The starting design is a 72-residue helical minibinder that lays its first and third helices against a Pseudomonas protein of the adenylyltransferase/cytidyltransferase family.

Target sequence: MPNIIIPHQNGIVGYTSGVFDLLHEGHRNYLRACKERCDFLVVGVDVDDIVKKNKGSSRPFQSVEIRIESLIREALGDIFFKKSNSFEEIFKANHAQKYFISDDRAIQKSRLVLISSLGIELVIIPHTAGVSTSLTAQFCNPKTQT

Starting design: MRYDLRTVRRLLTEIVIALSEGLPERYEALIYEGIEALRELERRRRPGRTMRMYVRVLAYYIRRYLRERRRR

The two are predicted to dock like this:
Amino acid sequence: MPNIIIPHQNGIVGYTSGVFDLLHEGHRNYLRACKERCDFLVVGVDVDDIVKKNKGSSRPFQSVEIRIESLIREALGDIFFKKSNSFEEIFKANHAQKYFISDDRAIQKSRLVLISSLGIELVIIPHTAGVSTSLTAQFCNPKTQT
Amino acid sequence: MRYDLRTVRRLLTEIVIALSEGLPERYEALIYEGIEALRELERRRRPGRTMRMYVRVLAYYIRRYLRERRRR
């Protein structure tokens, strides 16, 4: 059984996931747009090993714990969890209504089929141009490697 | 002290993390804090929609823990 269960609500439960490393205005815009479109937002935050696998050994700049703390501090979701695996089992167990993804991310066909089979609405959120974790690292902490 | 939206959001997140990481002593401690929070929150008049949703989720995890404890 998945460890994350949102009981039936009189309201819309939404899910999204991401790295959210070195929180920047693009992240804030994205998560605020998600929150505007649901009543309860669950946010999966990629664990460090997943980020290293996907972005290389120099990433993430911040541990998953620090990234989650930043999101909690700014109220950019309602529950946060350390995402080490696929979201698919969470979707099956939690009767989620909306799945949010940024318009600059590809989504696998198998995930589209799963979301459709569970009656989950895919919601595409426009990304914010001109901001990124790489740019944020340049301005705020220009050499983070030890 | 008082349980506002930020404090309950943190508590819910920490419960979920402790459960998902298999930390039973931390999970139990967090559930007992949740019981205290729920007592205080249920005395409030007219909580907002967000707090009502948080209370429902918190109550779910408390009941889940109590069911699991009885099986042991």

Helix 1 runs across the target's Ile72, Ile79, Phe80 and Lys82. Helix 3 covers the target's Asp39, Phe40 and Asp78 and follows its N-terminal loop. Nothing here is measured in the lab: the structures are computed, and each effect is judged from the predicted interface. Every step starts from the running best, and substitutions always refer to the binder.

The first step combines E21P and R64K. Glu21 forms a salt bridge with target Lys82, while Arg64 only grazes target Asn3 and Ile5. For this pair, the predicted outcome is a large loss of affinity. No reliable pose emerges, but proline removes the charge and may distort helix 1.

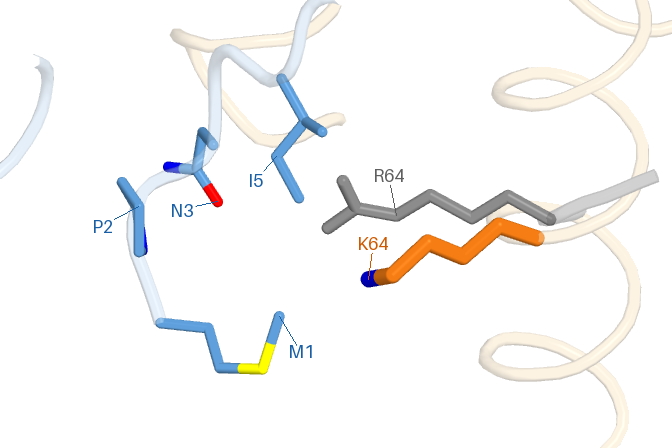
R64K overlaid on the earlier pose, with the old side chain gray, the new one orange, and target Met1, Pro2, Asn3 and Ile5 blue. Here and below, any dashes link polar atoms that lie close in one sampled model; a bond that most other predictions lack is treated as absent in the text.

Next come L19I and R49I. Leu19 rests on target Asn3, and Arg49, in helix 3, pairs with target Asp39 and hydrogen-bonds to the backbone of target Asn10. These substitutions are expected to weaken binding. Ile19 hardly reaches Asn3 and Ile49 finds no lasting partner, so either position could be responsible.

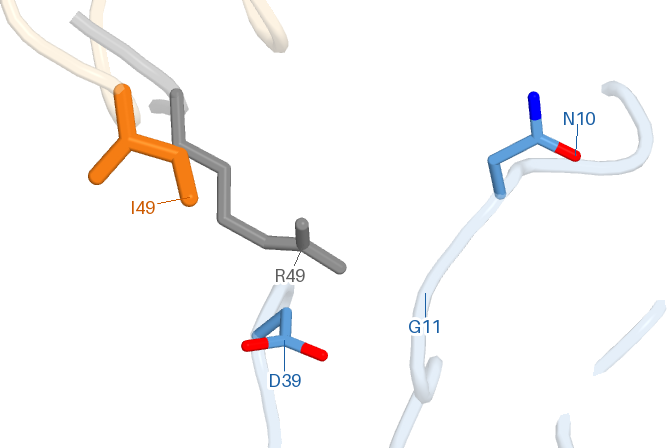
R49I beside target Asn10, Gly11 and Asp39.

R9H and I17D both alter helix 1. Arg9 lies against target Ala75 and Asp78 and hydrogen-bonds to the backbone of target Gly77, while Ile17 leans on target Lys82. With both in place, the binder is predicted to fall far below the running best. It cannot be placed with confidence. Histidine may lack arginine's reach, and aspartate puts a charge on a packing surface.

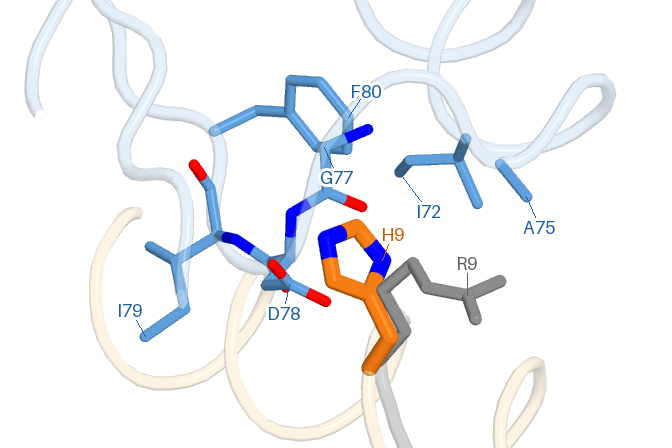
R9H overlaid on the earlier pose, near target Ala75, Gly77 and Asp78.

R6K changes an arginine that sits close to the similarly charged target Arg73, and R9E reverses the charge beside target Asp78. The predicted outcome is a steep drop in affinity. There is no dependable pose to inspect, though repulsion between Glu9 and that aspartate is plausible.

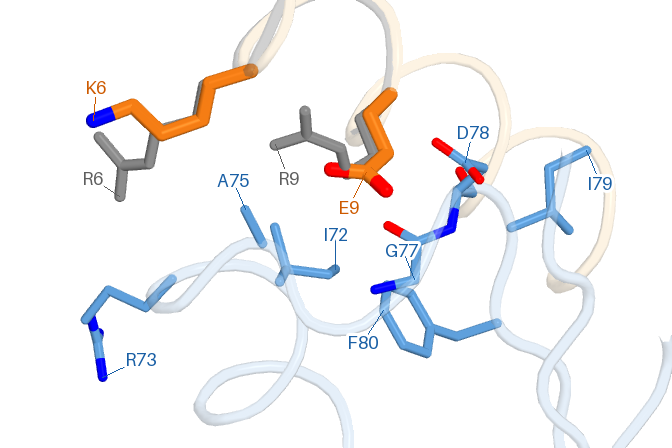
R9E and R6K overlaid on the earlier pose, near target Arg73, Gly77 and Asp78.

S20G and T50L replace two small polar residues: Ser20 brushes target Asn3, and Thr50 brushes target Asp78. The pair is expected to improve binding, and both are carried forward. Gly20 keeps its light contact, and Leu50 now skims target Asp39 and Phe40 as well. On helix 1, Ile17 gains target Ile68 while Val16 loses target Ile79. Leucine may extend the nonpolar cover near Phe40, but the two effects cannot be separated.

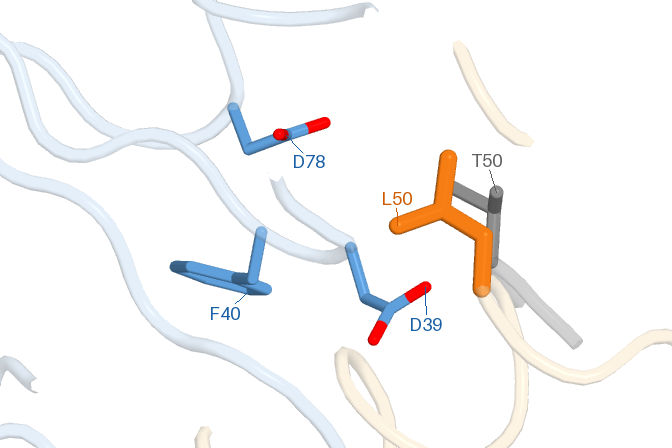
T50L beside target Asp39, Phe40 and Asp78.

L50F enlarges that leucine, and R64E reverses the charge of a residue just touching target Ile5. With these in place, the modelled binder badly underperforms the running best. Phe50 no longer reaches target Phe40, Glu64 has no stable contact, and binder Arg49 loses its backbone hydrogen bond. The rigid ring may displace its neighbours, though the charge reversal could also matter.

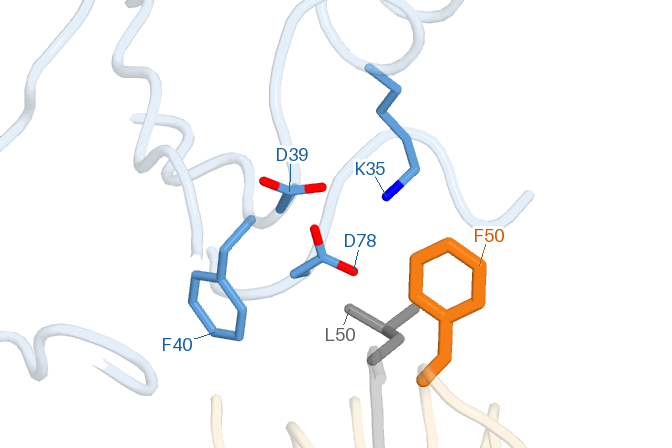
L50F among target Lys35, Asp39, Phe40 and Asp78.

The following step pairs E21K with V57A. Glu21 bridges to target Lys82, close to target Glu65, and Val57 sits on target Pro7 and Phe40. The predicted outcome is a large loss of affinity. Lys21 now faces a like charge in Lys82, and Ala57 retains only Pro7. Repulsion and lost hydrophobic packing probably both contribute.

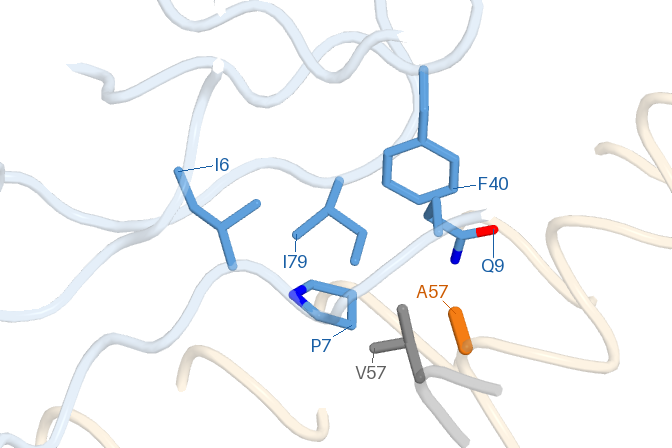
V57A facing target Pro7, Phe40 and Ile79.

R10N and R49N remove two arginines. Arg10 pairs with target Glu69 and lies on target Ile72, near target Arg73, while Arg49 holds target Asp39 and Asn10. The change is expected to leave binding about as it is, and is not kept. Both salt bridges vanish, while binder Leu19 settles on target Asn3 and binder Arg64 bonds to the backbone of target Pro2. Those gains may compensate, or the bridges may be worth little against competing water.

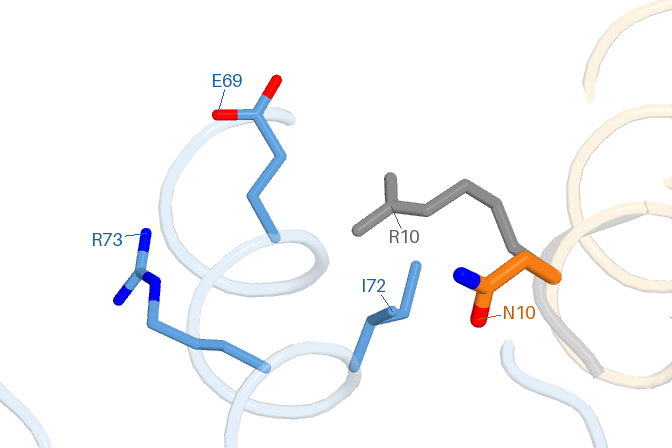
R10N beside target Glu69, Ile72 and Arg73.

In V16M with Y54L, the outgoing valine touches target Ile4, and the tyrosine lies on target Phe40 and hydrogen-bonds to target Asp78. With this pair in place, the binder is predicted to underperform the running best. Met16 adds target Ile79, but Leu54 keeps only Phe40. The extra packing may not repay the lost hydrogen bond, or methionine may fit poorly.

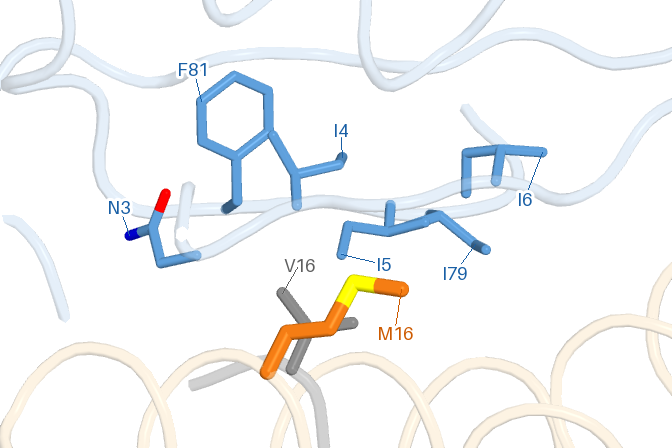
V16M among target Ile4, Ile6, Ile79 and Phe81.

E21R reverses the charge facing target Lys82, and Y54F removes the hydroxyl that bonds to target Asp78. For these two, the computed outcome is a severe loss of affinity. No trustworthy pose results. Each substitution removes a complementary polar interaction, one on each contacting helix, which could explain the loss.

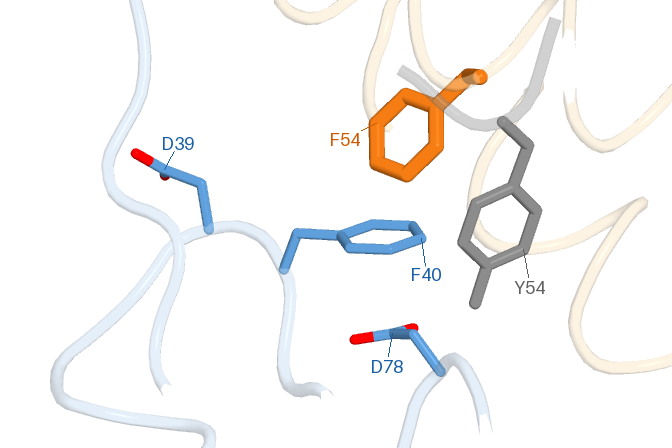
Y54F beside target Asp39, Phe40 and Asp78.

V16F enlarges the residue on target Ile4, while R49S shortens the one reaching target Asp39 and Asn10. Together they are expected to weaken binding greatly. Phe16 spreads over target Ile4, Ile6 and Ile79, Ser49 disengages, and binder Arg56 leaves target Gln9. Since losing Arg49 is tolerated in the asparagine pair, crowding at position 16 is a reasonable suspect.

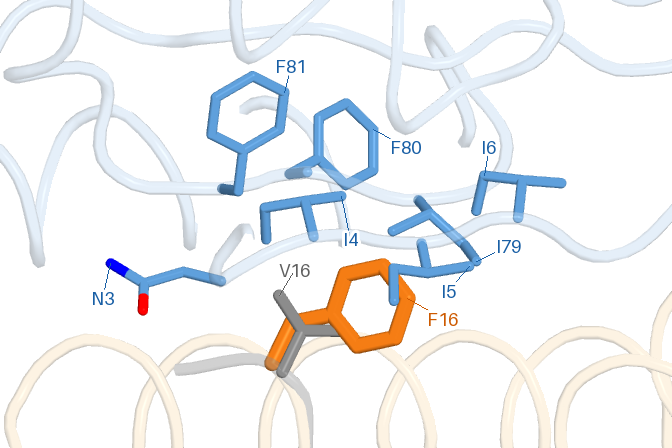
V16F among target Ile4, Ile6, Ile79 and Phe81.

L50N comes with R64E. Leu50 lightly touches target Asp39, Phe40 and Asp78, and Arg64 grazes target Ile5. With both in place, the binder is predicted to trail the running best by a wide margin. Its placement is uncertain. Losing nonpolar surface at position 50 may hurt, but R64E is shared with the Phe50 variant and could account for both results.

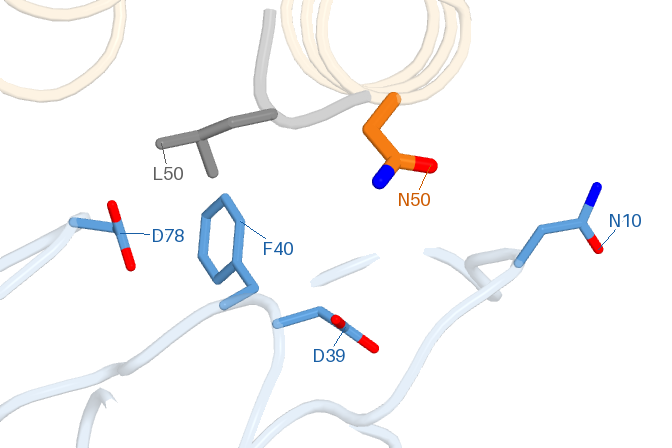
L50N overlaid on the earlier pose, near target Asp39, Phe40 and Asp78.

V16T and L50I roughly preserve size, at the contact with target Ile4 and beside target Phe40 respectively. The predicted outcome is a large loss of affinity. Thr16 keeps Ile4 and adds a hydrogen bond to the backbone of target Phe80, but Ile50 brushes only target Asp39, and binder Arg9 and Arg49 lose their bonds to the target backbone. A hydroxyl may be costly in a nonpolar patch, and isoleucine's branching may suit position 50 less well.

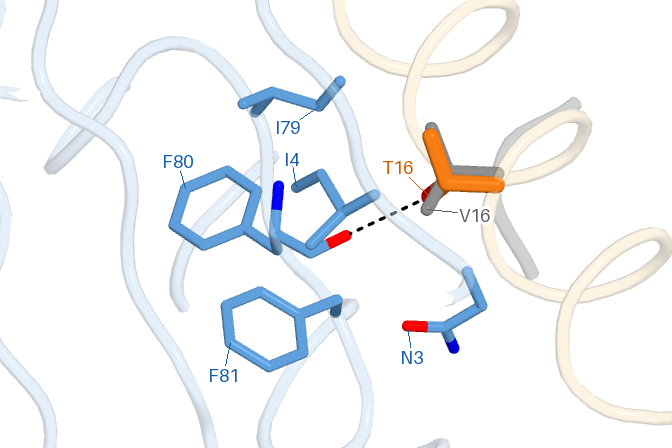
V16T near target Ile4, Ile79 and Phe80.

R9W and R64I put hydrophobic side chains in place of two arginines, the first engaging target Gly77 and Asp78, the second skimming target Ile5. They are expected to weaken binding sharply. Without a credible pose the contacts offer no explanation, though tryptophan lacks a positive charge to complement that aspartate.

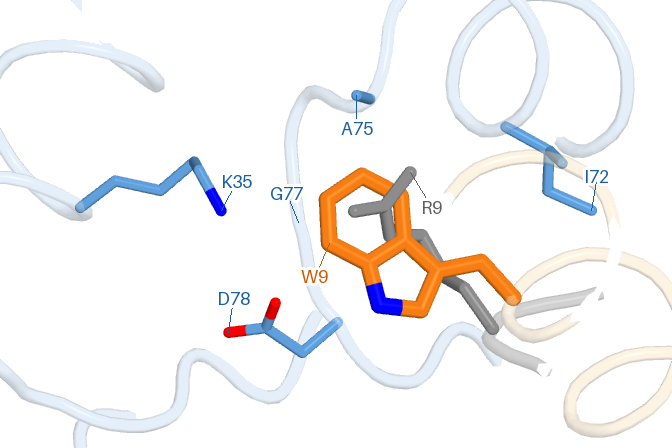
R9W near target Ala75, Gly77 and Asp78.

M53L and V57W lie one turn apart on helix 3. Met53 spans target Gln9, Asp39 and Phe40, and Val57 covers target Pro7 and Phe40. With these in place, the modelled binder falls short of the running best. Leu53 gives up Gln9, while Trp57 additionally reaches target Ile6, Gln9, Val13 and Ile79. Binder Ile17 and Arg49 each lose a contact, suggesting that the bulky ring shifts the binder's seating.

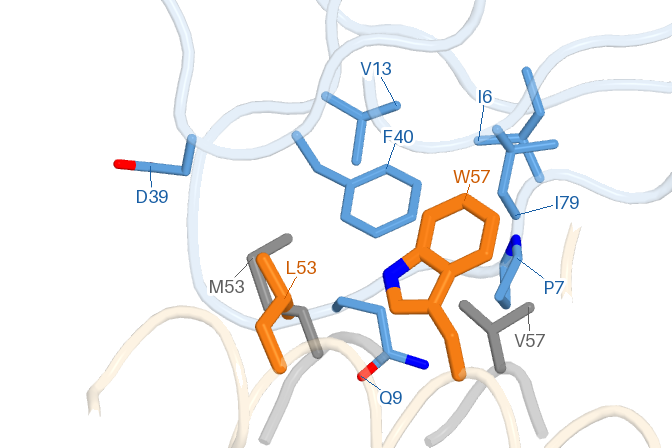
V57W and M53L against target Pro7, Gln9, Val13, Phe40 and Ile79.

R9Y and V57F introduce aromatic rings where Arg9 meets target Gly77 and Asp78 and where Val57 meets target Pro7 and Phe40. The predicted outcome is a heavy loss of affinity. No convincing pose is found, but the result fits a preference for arginine at position 9 and limited room at 57.

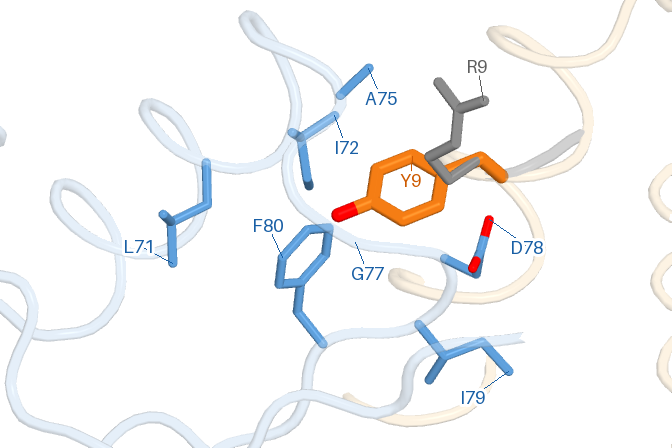
R9Y overlaid on the earlier pose, near target Ala75, Gly77 and Asp78.

L19H is paired with R49K. In the running best, Leu19 has no persistent target contact, and Arg49 engages target Asp39 and Asn10. These substitutions are expected to improve binding, and both are kept. Lys49 lies against Asp39 and preserves the salt bridge, without the Asn10 bond. Binder Met53 gains a backbone hydrogen bond to target Gln9 and contact with target Gly11, although binder Arg9 releases target Gly77. Lysine may let helix 3 settle closer to the loop. His19 has no steady partner, but an indirect contribution remains possible.

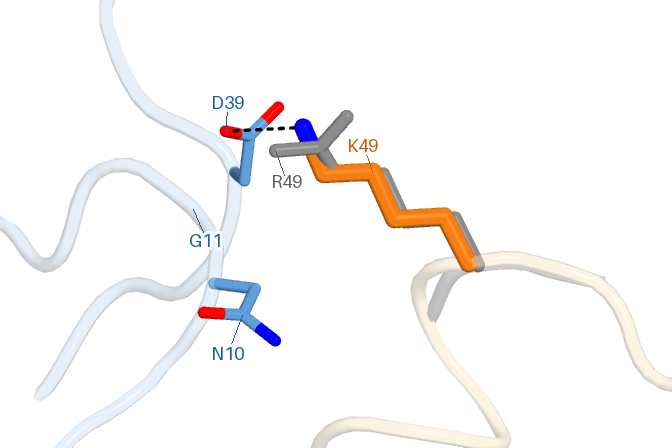
R49K beside target Asn10, Gly11 and Asp39.

The best design overall therefore carries L19H, S20G, R49K and T50L. Its interface is modelled with confidence, and it is predicted to bind better than the start.

Final design: MRYDLRTVRRLLTEIVIAHGEGLPERYEALIYEGIEALRELERRRRPGKLMRMYVRVLAYYIRRYLRERRRR

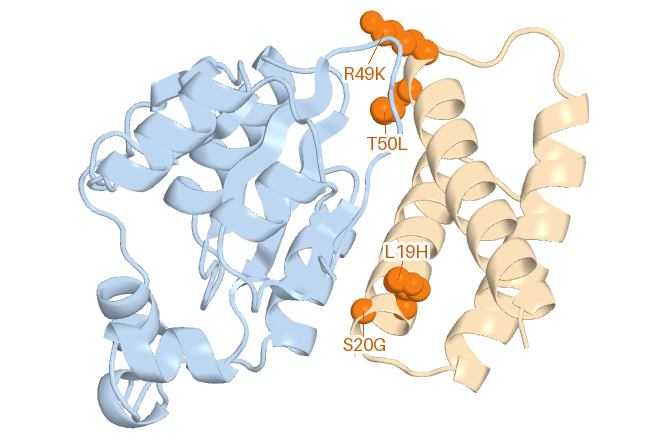
The final complex, with the target pale blue, the binder pale orange and the side chains that differ from the start as orange spheres.

Against this target, the predictions favor two helices with closely fitted nonpolar contacts and complementary charges around them. On helix 1, Leu12 and Val16 cover target Ile79 and Ile4, Thr13 bonds to the backbone of target Phe80, and Ile17 meets target Ile68 and Lys82. The preferred charges are arginine at 9, beside target Asp78, and glutamate at 21, opposite target Lys82. Every variant replacing either is predicted to bind far more weakly.

On helix 3, the predictions favor Met53, Tyr54 and Val57 around target Phe40, with the tyrosine hydroxyl bonded to target Asp78, while Arg56, Tyr60 and Tyr61 hold the target's N-terminal loop. Leucine at 50 and lysine at 49 belong to the best combination, although the salt bridges from positions 10 and 49 seem negotiable.

The models argue against positive charge at binder position 21, larger or polar residues at 16, and either shrinking or enlarging Val57. Binder Arg64 also deserves caution, since every replacement accompanies a large predicted loss despite its faint contacts. All substitutions come in pairs, so these single-position preferences are inferences. Across them, extra contacts from a bigger side chain are a poor guide to predicted affinity, and preserving the fit of both helices appears to matter more.